Designing a helical minibinder against a DUF2202 domain

An arginine-rich surface poses an awkward chemical problem. Arginine can pair with a carboxylate, donate hydrogen bonds or lend its long stem to nonpolar packing, and each interaction must repay the cost of displacing water. The site considered here, on a DUF2202 domain-containing protein from an unclassified Sulfurovum, is largely helical and sets several arginines beside aromatic and aliphatic side chains. All structures and binding effects described below were predicted by computation, not measured in a laboratory.

Target sequence: MSINTNPGDVLTEDQKDMLFFIYEGEKVARDVYITLGKIHKDEYTFAMMQFAEQRDIDCARDLCDTYGVETSHINESTVGKFKSTVLQTLYDACTEKGTRSLHDALEVGKYIEATDIEDLEQASVSMPSDVVHVYENMKQRNLRHLRAFQLALSKAA

Starting binder, 83 residues: QFDYEVESLKDAIKILIDITEEYLKKVDENGGPTEEDWKEFVYKVMMVLELMPDDYDEFADYVVDAIENAEEVLEYLKEKLGE

Modelled complex:
Amino acid sequence: MSINTNPGDVLTEDQKDMLFFIYEGEKVARDVYITLGKIHKDEYTFAMMQFAEQRDIDCARDLCDTYGVETSHINESTVGKFKSTVLQTLYDACTEKGTRSLHDALEVGKYIEATDIEDLEQASVSMPSDVVHVYENMKQRNLRHLRAFQLALSKAA
Amino acid sequence: QFDYEVESLKDAIKILIDITEEYLKKVDENGGPTEEDWKEFVYKVMMVLELMPDDYDEFADYVVDAIENAEEVLEYLKEKLGE
Repeated sequence: MSINTNPGDVLTEDQKDMLFFIYEGEKVARDVYITLGKIHKDEYTFAMMQFAEQRDIDCARDLCDTYGVETSHINESTVGKFKSTVLQTLYDACTEKGTRSLHDALEVGKYIEATDIEDLEQASVSMPSDVVHVYENMKQRNLRHLRAFQLALSKAA
Repeated sequence: QFDYEVESLKDAIKILIDITEEYLKKVDENGGPTEEDWKEFVYKVMMVLELMPDDYDEFADYVVDAIENAEEVLEYLKEKLGE
């Protein structure tokens, strides 16, 4: 597999698929937090995270646009629908678990943020420096979001 | 509800100082923190940090790391405002 490390280079199809996967993954996070926020209305963390994830979606979409990766077939207004079967399964499992209790919902939030951090780290290995820079910024925000879920869990107990 | 506008690091610092002082005043008045005041404090702080440019990630990380000690957060914020 080719490694493309320079900004502005033509990406391989595998790299383009990864940009789209990260983009749709950010929508999974937002959509889970929208769904769980409606169930757990007294928990402020989900409202904050919806706002934060929209920023991440916007960043990921802009990278897709920069590199010619189509996202227009995804209706971002539709909660809970994804092209990736893996991400659809993730959304379904996370919302099912998070509906059980507030504790489970907050654990889902931790899991999503931790998983997104790992995915961003893996995706960054093979990308140009402009993509790596954006993904690094997203990772730093996700670390703070992970901490926010940890803080919420410590008070919910 | 959250209605702050954040245009610079100095703006963020001033807003965070106000948020933190309001929380500490409530803690003093109540003889200790309440769950609702704590949740509101954390929410307001995190929202301000989320509105900041990524250039200030080190500042944001320190505030989050110290957030369980609001007096430490306030001291840090006042120090940074003087820079």

The binder initially presented its second helix to the target's Tyr44, Met48, Phe51 and Arg55, and its third to the target's Arg144, Arg147 and Leu151. Each variant carried one binder mutation and was compared with the running best, beginning with this design.

The first mutation, V42E in helix 2, was predicted to destabilize the complex severely. The binder's Val42 had made no lasting contact with the target, and the variant could not be placed reliably, so contacts offered no explanation. A charge may have disturbed the binder's own packing.

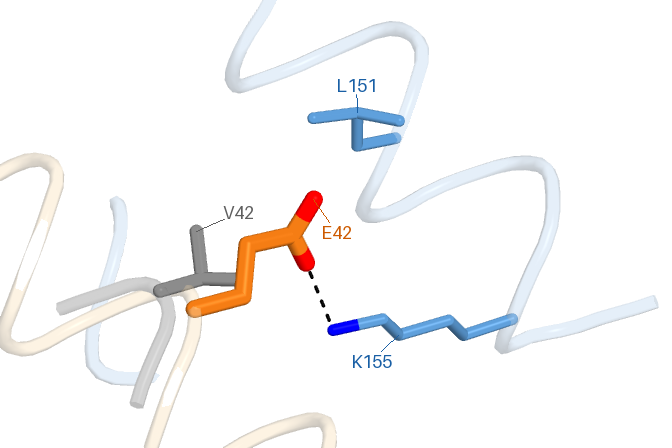
V42E near the target's Leu151 and Lys155, with the old side chain in gray, the new one in orange and target residues in blue. In every panel, a dashed line is a polar contact in that particular model; a bond that most other predictions lack is treated as absent in the text.

With E50D, also in helix 2, predicted binding was far weaker. The binder's Glu50 had rested against the target's Phe51 and Ala52, hydrogen-bonded to His145, and made both a salt bridge and a backbone hydrogen bond with Arg55. The variant had no dependable binding geometry. Aspartate keeps the charge but is one methylene shorter, suggesting that reach mattered.

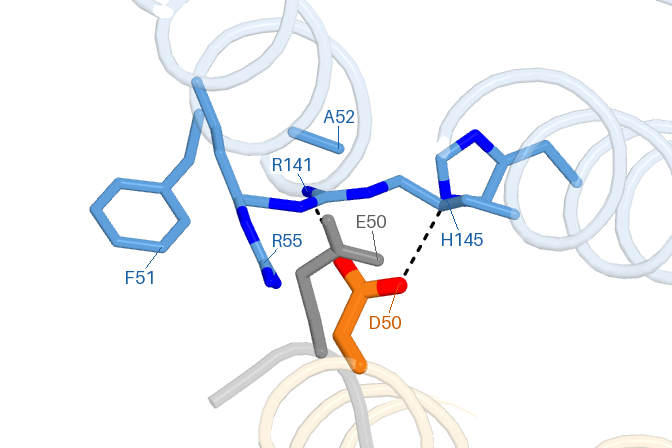
E50D with the target's Phe51, Ala52, Arg55, Arg141 and His145.

E36I left predicted binding about the same. Neither glutamate nor isoleucine at this helix 2 position touched the target consistently, so the added nonpolar surface apparently had nothing to cover.

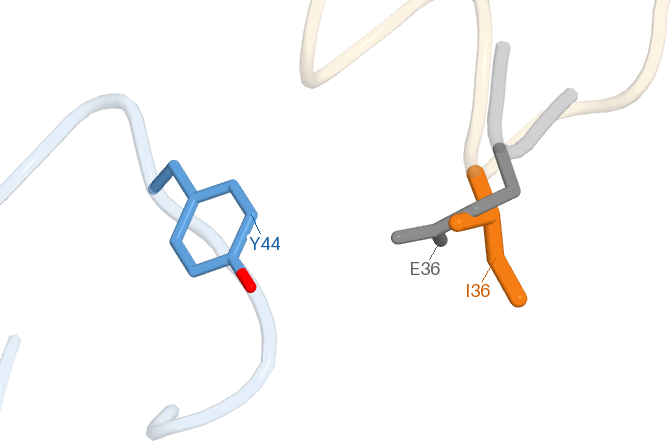
E36I and the target's Tyr44.

In helix 3, A60N was neither favored nor disfavored by the calculation. Asparagine leaned against the target's Arg144 as alanine had, and the binder's Asp57 picked up a contact with the target's Gln140. The amide fitted but found no hydrogen-bond partner across the interface.

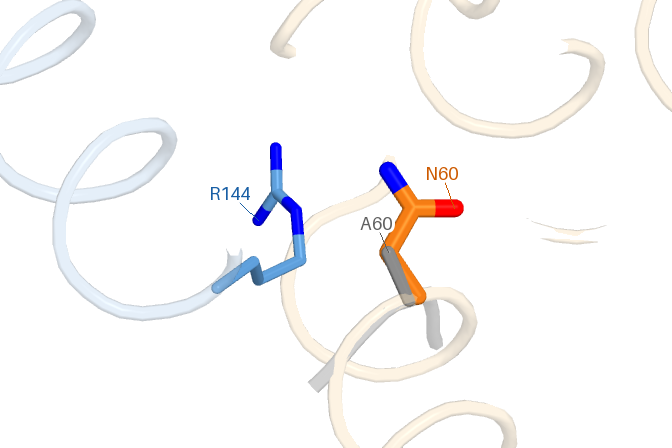
A60N beside the target's Arg144.

E36D had essentially no effect on predicted stability. Aspartate just grazed the target's Tyr44, where glutamate had made no regular contact, consistent with a tolerant position at the rim.

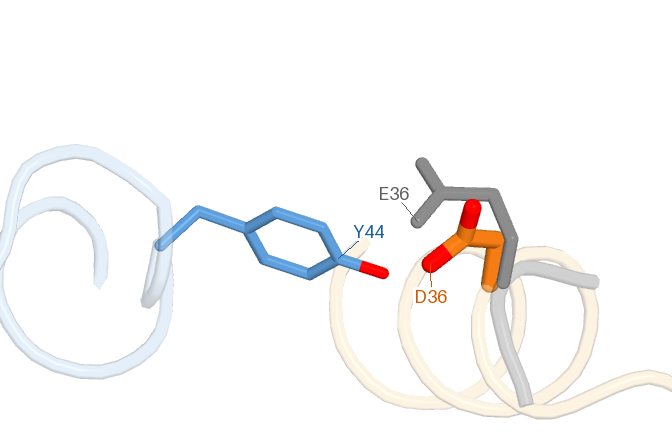
E36D and the target's Tyr44.

The calculation strongly disfavored E50Q. No trustworthy arrangement of the complex emerged to replace the network around the binder's Glu50. Glutamine has similar length and can hydrogen-bond, but cannot form the salt bridge to the target's Arg55. Taken with E50D, this implied a need for both charge and reach.

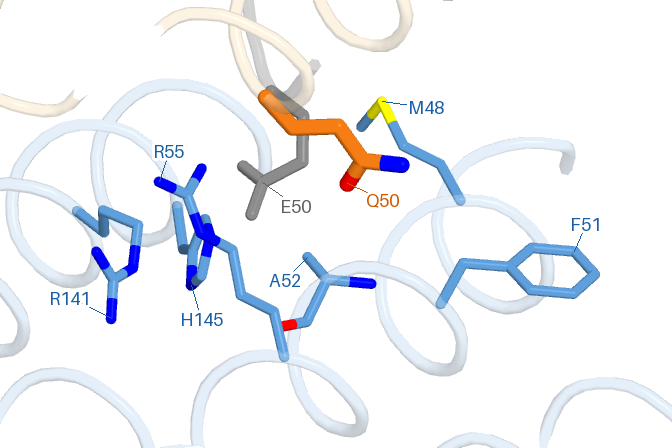
E50Q with the target's Met48, Phe51, Ala52, Arg55, Arg141 and His145.

D61N, in helix 3, was predicted to stabilize the complex. The binder's Asp61 had formed a salt bridge with the target's Arg144, whereas asparagine hydrogen-bonded to both Arg144 and Gln140. The binder's Asp57 also touched Gln140, although that contact had appeared in A60N without benefit. An amide can donate as well as accept hydrogen bonds and is cheaper to desolvate than a carboxylate, which may explain the gain. This variant became the running best.

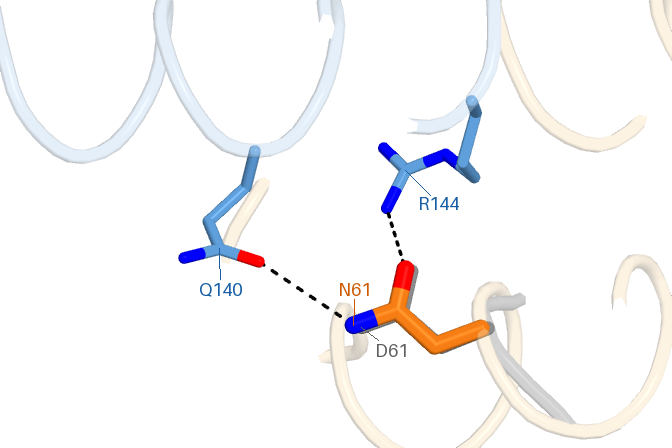
D61N with the target's Gln140 and Arg144.

Adding E40T made no appreciable difference to predicted binding. The binder's Glu40, in helix 2, had no persistent target partner, and threonine only brushed the target's Tyr44, probably too lightly to matter.

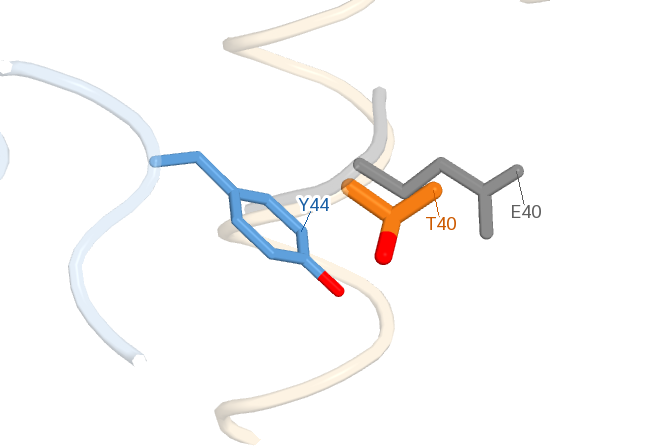
E40T and the target's Tyr44.

E50R was predicted to destabilize the complex greatly. In the running best, the binder's Glu50 formed salt bridges with the target's Arg55 and Arg141, and with arginine in its place the binding geometry became uncertain. A bulky positive group among those arginines would be expected to repel them.

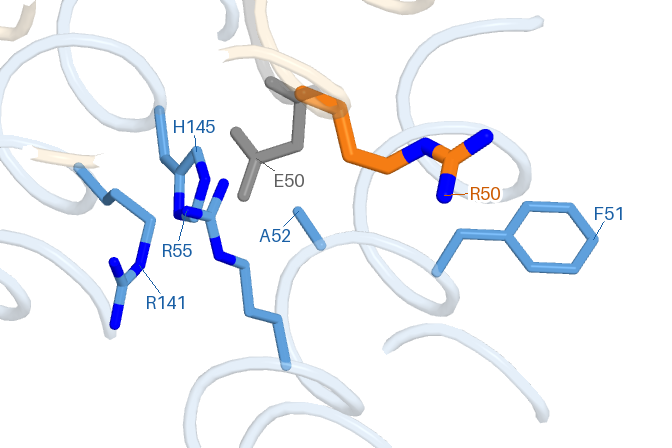
E50R with the target's Phe51, Ala52, Arg55, Arg141 and His145.

E50D, now made alongside D61N, again gave much weaker predicted binding. This time the contacts could be read. Aspartate kept the hydrogen bond to the target's His145 and the backbone bond with Arg55, but lost the salt bridges and the packing against Phe51 and Ala52. The binder's Met47 and Leu51 also lost touch with Phe51, suggesting that a shorter side chain unsettled the neighboring nonpolar patch too.

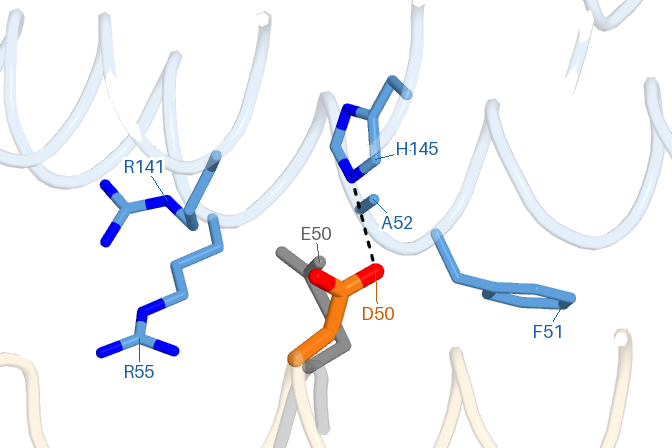
E50D in the D61N background, with the target's Phe51, Ala52, Arg55, Arg141 and His145.

Predicted binding was stronger with D57N, in helix 3. The binder's Asp57 had touched the target's Gln140 and formed a salt bridge with Arg144. Asparagine stayed against Gln140 and hydrogen-bonded to Arg144 and Asn137, while the binder's Asp54 gave up its own hydrogen bond to Asn137. As at position 61, a neutral amide seemed to suit this polar patch, perhaps by easing the crowding of negative charges on the binder. The mutation joined D61N in the running best.

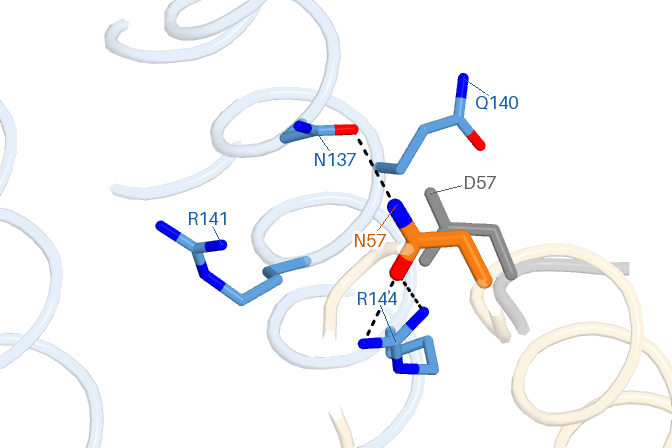
D57N with the target's Asn137, Gln140, Arg141 and Arg144.

L49G, in helix 2, was favored by the calculation. The binder's Leu49 had made no sustained target contact, but glycine formed a backbone hydrogen bond with the target's Arg144. The binder's Glu50 gained a salt bridge to Arg144, and both it and Met46 settled against the target's His145, although the binder's Asn57 lost its bond to Asn137. Glycine usually costs helix stability, but removing the side chain may have let Arg144 approach the main chain. L49G was carried forward with both asparagines.

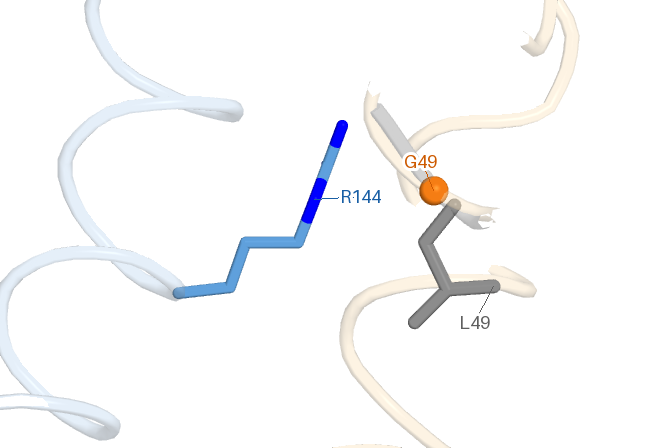
L49G beside the target's Arg144.

M52F, in the loop after helix 2, weakened predicted binding. Phenylalanine preserved methionine's backbone hydrogen bond with the target's Arg55. However, the binder's Met46 lost contact with the target's His145, and Glu50 lost its salt bridge to Arg144. The rigid ring may have acted indirectly, by shifting the binder's own packing.

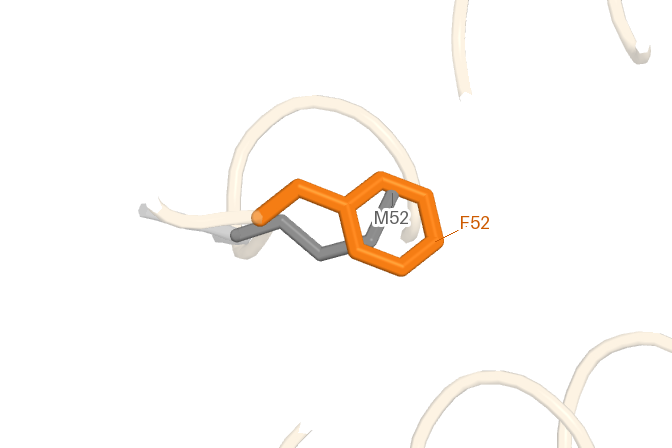
M52F, with no target residue near enough to be drawn.

V64H was heavily disfavored by the calculation. The binder's Val64, in helix 3, had nestled against the target's Arg144 and Arg147. Histidine still touched Arg144, but met Arg147 through a backbone hydrogen bond instead. The binder also lost the contacts of Met46 with the target's His145 and of Ile67 with Leu151, along with Asn61's bond to the Gln140 backbone. Such scattered losses suggested that the larger, polar ring wedged the helices apart.

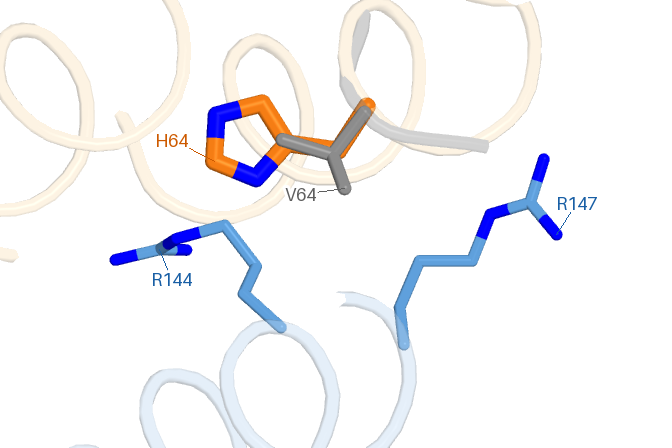
V64H with the target's Arg144 and Arg147.

Predicted stability was roughly unchanged by M47Y, in helix 2. The binder's Met47 had lain against the target's Met48 and Phe51, while tyrosine touched only Phe51. Aromatic contact may have offset the loss, but methionine stayed in the running best.

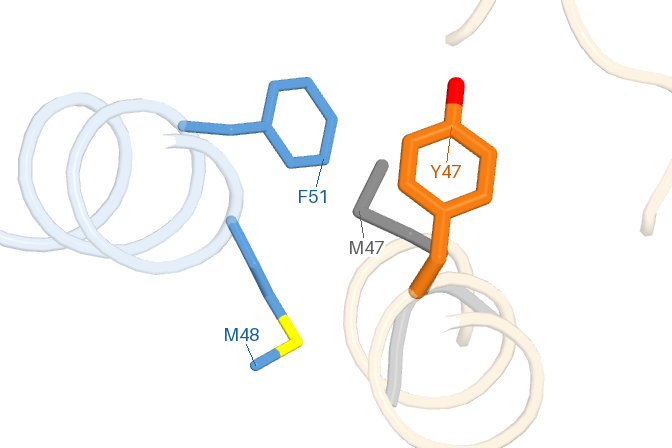
M47Y with the target's Met48 and Phe51.

K39N, in the same helix, was about neutral in the calculation. Asparagine gave up lysine's salt bridge to the target's Glu43 but kept its contact with Tyr44, which the binder's Val42 now touched as well. Either that contact compensated or the salt bridge contributed little, and the mutation was not retained.

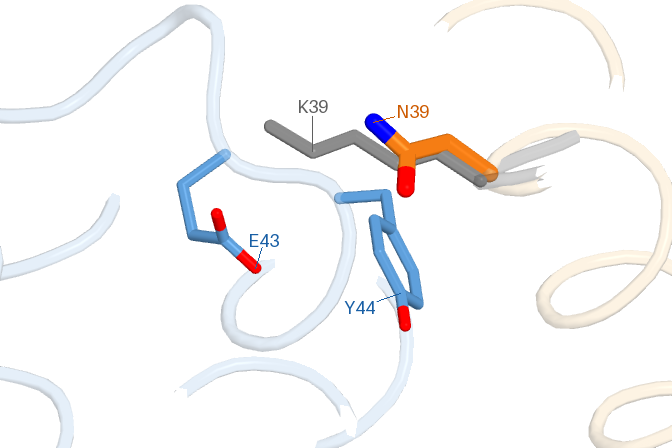
K39N with the target's Glu43 and Tyr44.

The best design overall combined L49G, D57N and D61N. Its predicted binding was far stronger than that of the starting binder, and its interface was modelled with confidence.

Final sequence: QFDYEVESLKDAIKILIDITEEYLKKVDENGGPTEEDWKEFVYKVMMVGELMPDDYNEFANYVVDAIENAEEVLEYLKEKLGE

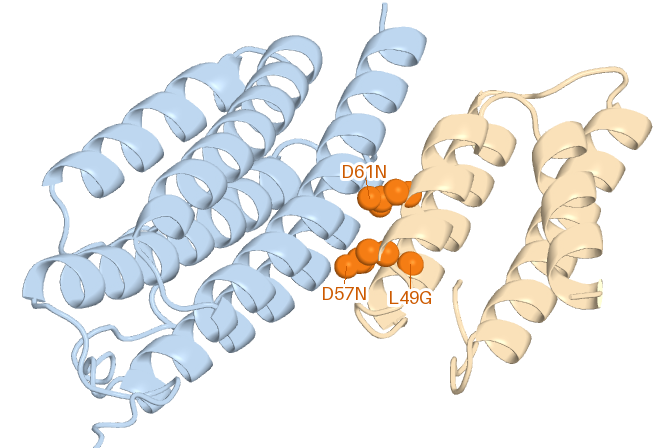
The final complex, with the target in pale blue, the binder in pale orange and the changed residues as orange spheres.

For this target, the predictions favored keeping glutamate at binder position 50, where shortening, neutralizing or reversing the charge each carried a large penalty. In the final model it touched the target's Phe51, Ala52 and His145 and formed a salt bridge with Arg144. Around Arg144, the predictions favored glycine at binder position 49, asparagines at 57 and 61 that also reached Gln140, and compact valine over histidine at 64. A basic surface therefore did not call for an acid at every position.

The modelled nonpolar contacts came from the binder's Tyr43, Met46, Met47 and Leu51 over the target's Tyr44, Met48, Phe51 and Ala148, with Ile67 against Leu151 and Trp38 against Lys155. The binder's Asp54 paired with Arg55 and Arg141, and Glu68 with Arg147. Of these binder residues only Met47 was varied, and it tolerated tyrosine. The changes tried at binder positions 36, 39, 40 and 60 made little difference. The predictions argued against glutamate at 42 and bulky rings at 52 and 64, and favored a close fit around the target's Arg144 and His145.